User: What is the target, and where does the binder sit on it?

Expert: The target is a phosphoglycolate phosphatase from Actinomycetes. The site spans several helices, neighbouring loops and a strand, offering both hydrophobic side chains and exposed backbone. Everything said here about structures and binding comes from computed predictions, with nothing measured.

User: Here is the target sequence: MRLVLFDLDTTLVDRAEGFRRWVWEFCAEHRLADADAAWLIAADDRGRADRAAFFKNLRERFDLQIPELEDAYRDRHPALVPVAPGVLTGLPRLRAAGWRIGVLGEGEPQLSTLLCTGIAGLVDGWALAGPDGLSTSDPKLFELAAERCETTLADAWLVGADVEPARSAGLHTVRVGPDCDAAAAIALLLES

And here is the starting design, a 63-residue minibinder: GYSEEFKEFLKETLKANKEANKKNYVAQGLTVEEGERDIREPTPSMIAEINKLFLFLKALKER

The two are predicted to dock like this:
């Protein structure tokens, strides 16, 4: 069984659009302006900002006392994250063509995203950096994902924005970015 | 074994996952039937990972 590993964020889902939608709802609820929304998007730093620090800075900047803000965000944001175009038809087609499908991600927020987008039911397994005690650059994370997909890394592929760790570990790669989205990557795999 | 509290969490989580899949299929012009056909039951490793999520969320609630 051939294996493909997908990064979740930037590849199968559009976390950034989900965050923008959360910002839109938040600003509407609190009567904040477009400039405030722009600040929030920048402060998130493409999801890199520490969540506790982000919400502390948000409260200070807007002088808002919302005691359960981070919990409310954790409950709401994953439901706003859209699935990338072509993924819902593409993953079943890969599976029908004999591929095992794994997902790589980082931490509890990405597991919540997997579950809230419905992708969890379309894949064969996942390995998440942090909860599994491994980093996203560690080839042992790839091995764990393959084991959970009941296959091996032999001739495996990685599809994502940062492909160098996988290339260094001997995987085939497709870099996702402005010129190649998940649907295009899936089409390449189906031809291979 | 898993706790009875987790078994209820798992049931609601899987129901929510199926509803999310349906919503996303419809939003992309696909049918509910296509989504229901494509969804697989969770493996033991997936259930274990969902239990880790459950325990994490429970710990946050109790802090």
């Amino acid at each position: 069984m051939r294996l493909v590993l997908f990064d979740l964020d930037t590849t199968l889902v559009d976390r950034a659009e989900g965050f923008r939608r959360w910002v839109w709802e938040f600003c509407a609820e609190h009567r904040l302006a477009d400039a405030d929304a722009a600040w929030l998007i920048a402060a998130d730093d493409r999801g890199r900002a520490d969540r506790a620090a982000f919400f502390k800075n948000l409260r200070e900047r807007f002088d808002l006392q919302i005691p359960e803000l981070e919990d409310a965000y954790r409950d709401r944001h994953p439901a706003l994250v859209p699935v990338a175009p072509g993924v819902l038809t593409g993953l079943p087609r890969l599976r029908a063509a004999g591929w095992r499908i794994g997902v790589l991600g980082e931490g509890e927020p990405q597991l919540s995203t997997l579950l809230c987008t419905g992708i969890a039911g379309l894949v064969d397994g996942w390995a998440l950096a942090g909860p599994d005690g491994l980093s996203t650059s560690d080839p042992k994370l790839f091995e764990l994902a393959a084991e959970r997909c009941e296959t091996t890394l032999a001739d495996a592929w990685l599809v994502g924005a940062d492909v160098e760790p996988a290339r260094s570990a001997g995987l085939h790669t497709v870099r996702v970015g402005p010129d190649c989205d998940a649907a295009a990557a899936i089409a390449l795999l189906l031809e291979s | 074994g898993y706790s009875e509290e987790f078994k209820e969490f798992l049931k609601e989580t899987l129901k929510a996952n199926k509803e999310a899949n349906k919503k996303n299929y419809v939003a992309q012009g696909l049918t509910v039937e296509e989504g229901e056909r494509d969804i697989r039951e969770p493996t033991p490793s997936m259930i274990a990972e969902i239990n880790k999520l459950f325990l994490f969320l429970k710990a946050l609630k109790e802090r």

Each step makes a substitution in the parent sequence, meaning the best design so far, and is judged against it. Does N24D weaken or strengthen binding to the target?

Expert: It is predicted to weaken binding greatly. N24, in the binder's first helix, rests against target V83 and hydrogen-bonds to the backbone of target T117. With aspartate, the binder has no reliable placement. Aspartate is similar in size but charged and unable to donate a hydrogen bond, which probably makes it a poor partner for that backbone. N24 stays.

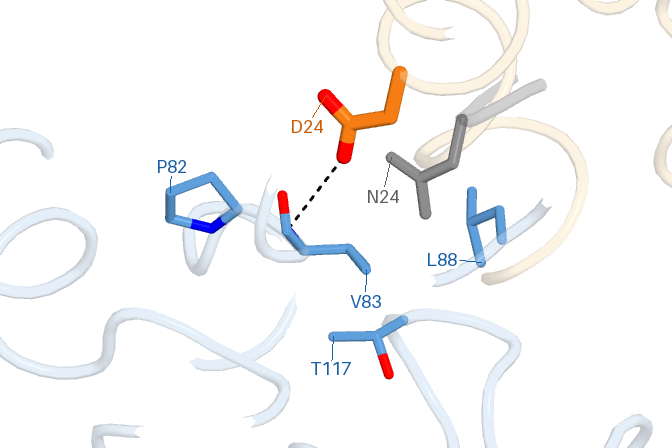
Close-up of N24D, with the old side chain in gray, the new one in orange, and target P82, V83, L88 and T117 in blue. Each close-up shows one of several predicted models, with close polar atoms joined by dashes; the description keeps to bonds found in a majority of the models.

User: How does Q28K alter the way the binder recognises the target?

Expert: Predicted recognition worsens sharply. Q28, further along the first helix, hydrogen-bonds to the backbone of target V83 and lies against target L88. Lysine leaves the binding arrangement uncertain, suggesting that a charged amine cannot stand in for the neutral amide. The parent sequence is unchanged.

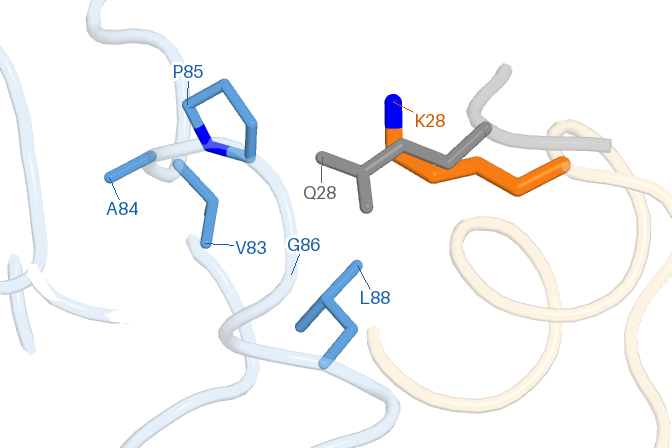
Q28K beside target V83, A84, P85, G86 and L88.

User: Quick sanity check on E49W: gain, loss, or wash?

Expert: A large predicted loss. E49, in the binder's third helix, touches target W126 and forms a salt bridge with target R148. Tryptophan touches both and also reaches target L111, P131 and D132, but the salt bridge goes, and binder L53 loses contact with target E108. The bulky ring may disturb how the helix sits, and it is not kept.

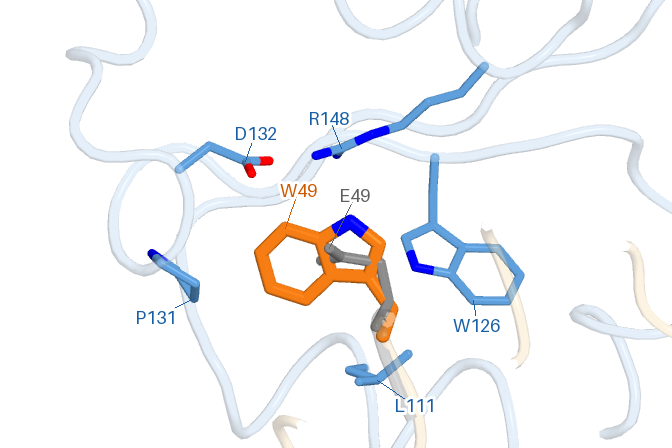
E49W among target L111, W126, P131, D132 and R148.

User: Does Q28V weaken or strengthen binding?

Expert: Modelled binding is much weaker, and the complex cannot be placed with confidence. Valine is short and nonpolar, so it cannot reproduce glutamine's hydrogen bond to the target V83 backbone. Together with Q28K, this suggests that the position needs an amide with enough reach. Q28 remains.

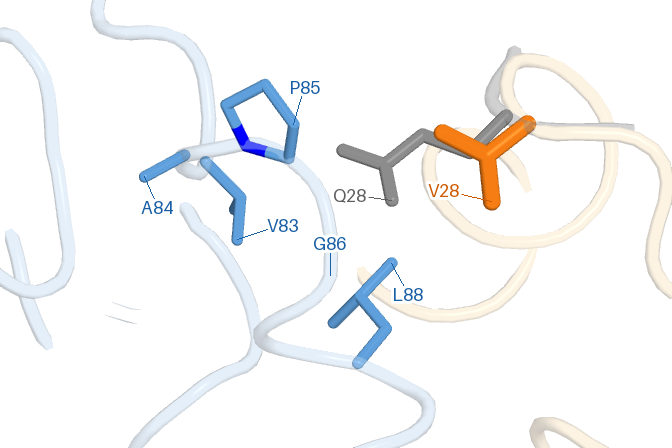
Q28V laid onto the parent sequence's pose, with target V83, A84, P85, G86 and L88.

User: How does L53N alter recognition?

Expert: It becomes far worse in the prediction. L53, in the third helix, sits against target E108 and L111. Asparagine retains only L111, and binder L60 also loses target R74. A smaller, polar side chain probably fills this space poorly, so leucine stays.

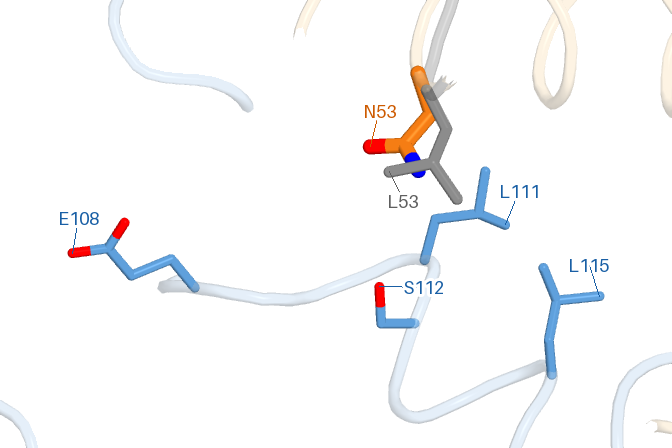
L53N with target E108, L111, S112 and L115.

User: Is I50L a gain, a loss, or a wash?

Expert: A predicted loss. Either side chain at this third-helix position meets target L115, and binder L30 even picks up target L88. The contacts do not explain the drop, though isoleucine's particular shape may fit better. The parent sequence keeps I50.

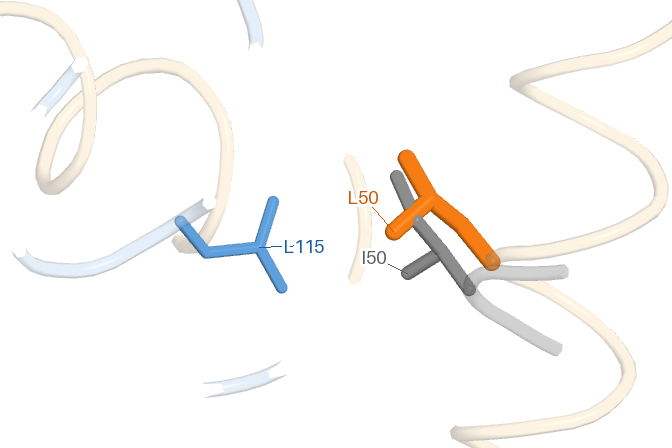
I50L next to target L115.

User: Does E49S weaken or strengthen binding?

Expert: It strengthens predicted binding. Serine gives up glutamate's salt bridge with target R148, but stays against target W126 and adds a hydrogen bond to it. Given the tryptophan result, a small polar group seems to suit this spot better than a long charged or bulky one. E49S enters the parent sequence.

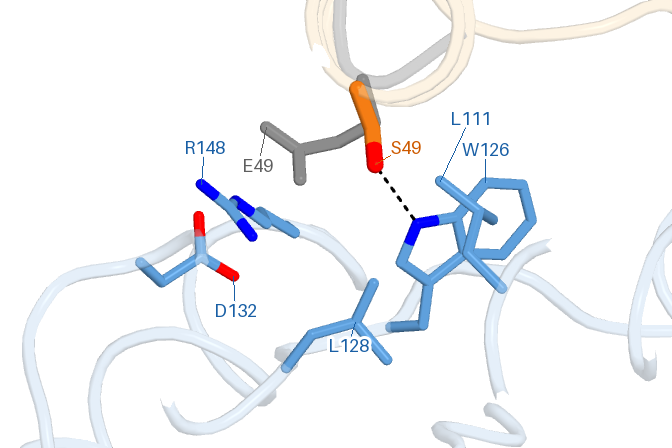
E49S with target L111, W126, L128, D132 and R148.

User: What does I50Y do to recognition of the target?

Expert: Computed recognition worsens greatly. Tyrosine keeps isoleucine's contact with target L115 and extends to target W126, but a backbone hydrogen bond from binder D38 to target R95 disappears. The ring may shift the binder enough to disturb distant contacts. With leucine also disfavored, position 50 looks sensitive to shape, and isoleucine stays.

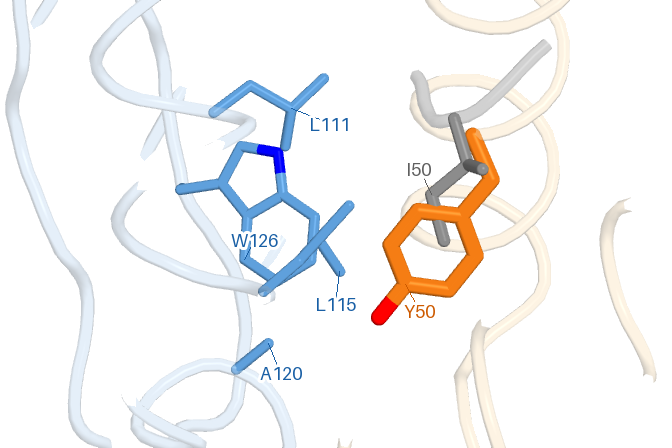
I50Y among target L111, L115, A120 and W126.

User: Quick check on N17S: gain, loss, or wash?

Expert: A predicted gain. N17, in the first helix, lies against target G118, whereas serine hydrogen-bonds to the backbone of target L115. The shorter side chain plausibly puts its hydroxyl at a good distance from that backbone. The parent sequence now carries N17S+E49S.

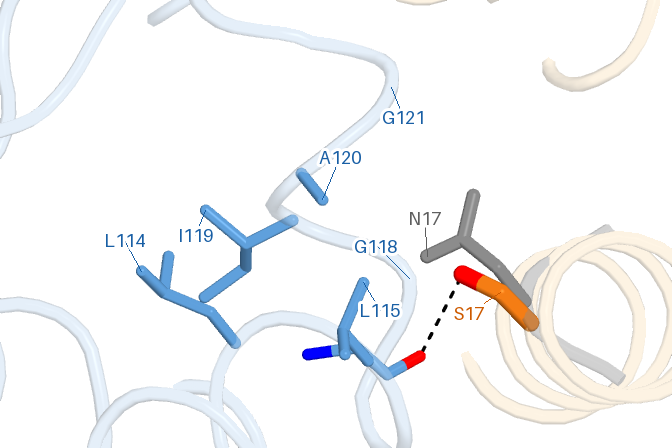
N17S with target L114, L115, G118, I119, A120 and G121.

User: Does A20F weaken or strengthen binding?

Expert: It is expected to weaken it. A20, in the first helix, sits against target T117, while phenylalanine meets target A79 instead. Binder N21 gains a hydrogen bond to the target G118 backbone, and binder Q28 gains one to the target G86 backbone and touches target P85. However, binder N24 loses target V83, and binder Y25 loses its hydrogen bond to the target L88 backbone. The ring probably displaces a closely fitted helix, so A20 stays.

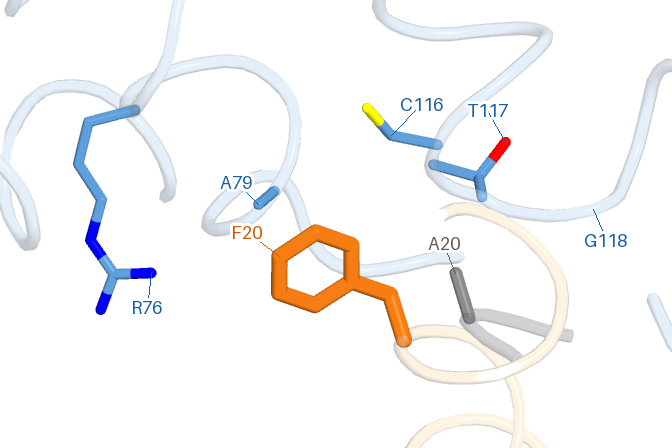
A20F with target R76, A79, C116, T117 and G118.

User: How does N24K alter the way the binder recognises the target?

Expert: Modelled recognition is much worse. Lysine touches target V83 and T117, but hydrogen-bonds to the backbone of target V81 instead of T117. Binder N21 also gains a bond to the target G118 backbone. As with N24D, the likely lesson is that a neutral amide bonded to T117 is hard to replace. N24 is retained.

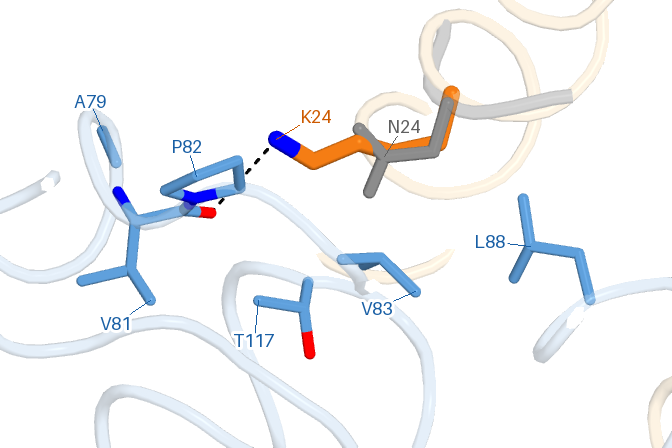
N24K among target A79, V81, P82, V83, L88 and T117.

User: And D38N: gain, loss, or wash?

Expert: A wash in the prediction. Both side chains, in the binder's second helix, rest on target P92, so the negative charge appears unimportant. The bond from binder N21 to the target G118 backbone appears again, without evident benefit. The substitution is not carried forward.

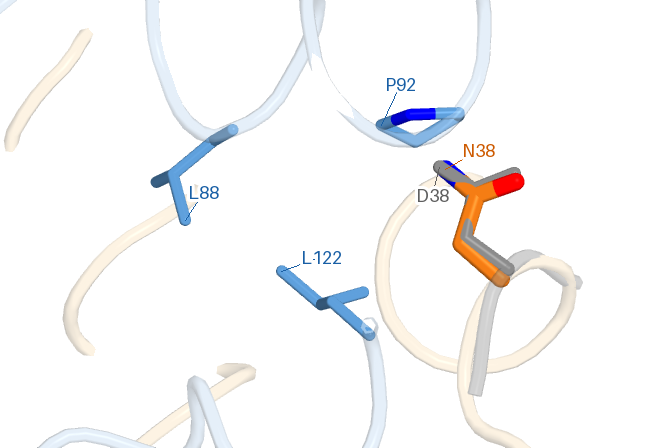
D38N near target L88, P92 and L122.

User: Does L53Y weaken or strengthen binding?

Expert: Neither; predicted binding is about steady. Tyrosine keeps leucine's contacts with target E108 and L111 and adds target S112. Binder I39 settles against target G121 and L122, while binder L60 loses target R74. Set beside L53N, this suggests that position 53 needs hydrophobic bulk but tolerates different shapes. The parent sequence keeps leucine.

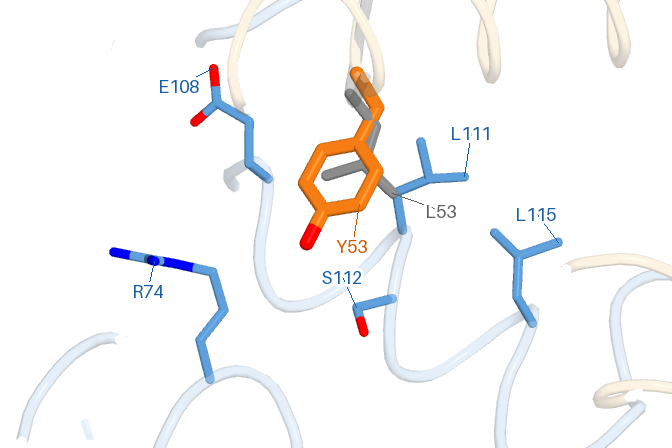
L53Y with target R74, E108, L111, S112 and L115.

User: How does L60Q alter recognition?

Expert: Computed recognition is essentially unchanged. L60, near the end of the third helix, leans on target R74, whereas glutamine only grazes target D71 and R74. Binder I39 again moves against target G121 and L122. The contact at position 60 may contribute little, or its loss may be offset. L60 stays.

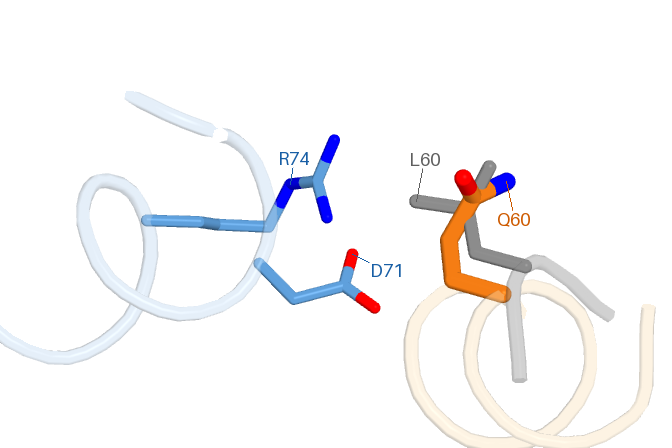
L60Q beside target D71 and R74.

User: Quick sanity check on I39F: gain, loss, or wash?

Expert: A predicted gain. I39, in the loop after the binder's second helix, only brushes target G121 and L122 in the parent sequence. Phenylalanine lies against target G118 and G121. Glycines leave their backbone exposed, which probably gives a flat ring a surface to cover. Binder Y25 loses its hydrogen bond to the target L88 backbone, and binder L30 loses target T89, but the trade appears worthwhile. I39F joins the parent sequence.

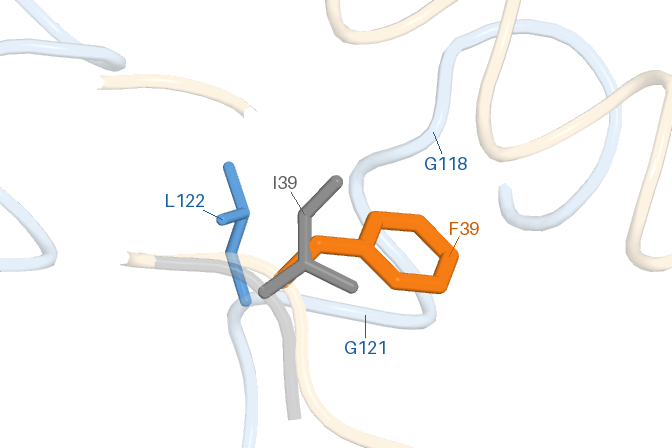
I39F with target G118, G121 and L122.

User: Which design comes out best overall?

Expert: The variant with N17S+I39F+E49S ranks far above the start in the predictions, and its interface is modelled with confidence.

Its sequence is: GYSEEFKEFLKETLKASKEANKKNYVAQGLTVEEGERDFREPTPSMIASINKLFLFLKALKER

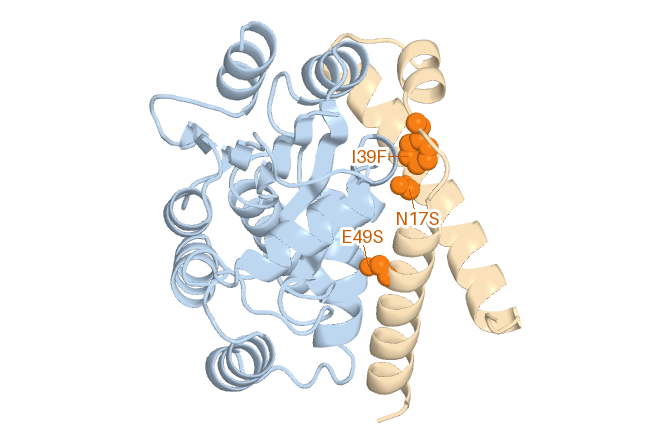
The whole final complex, with the target in pale blue, the binder in pale orange, and the N17S+I39F+E49S side chains as orange spheres.

User: So what does this target want from a binder?

Expert: The predictions favor neutral polar side chains along the first helix that hydrogen-bond to the target's backbone: binder S17 to target L115, binder N24 to target T117, and binder Q28 to target V83 and A84. Among them, the small binder A20 fits against target T117.

In the loop, they favor an aromatic ring at binder position 39, over target G118 and G121. In the third helix, they favor serine at 49 beside target W126, isoleucine at 50 against target L115, and leucine or tyrosine at 53 against target E108 and L111. Binder positions 38 and 60 tolerate the substitutions tried. Other contacts, such as binder M46 on target V123, D124 and W126, or the backbone hydrogen bond between binder R40 and target G121, are present but untested.

The predictions disfavor aspartate or lysine at binder position 24, lysine or valine at 28, large rings at 20, 49 and 50, even leucine at 50, and a small polar residue at 53. Touching more of the target is not enough: a side chain appears to help when its size and hydrogen bonding match the surface it faces.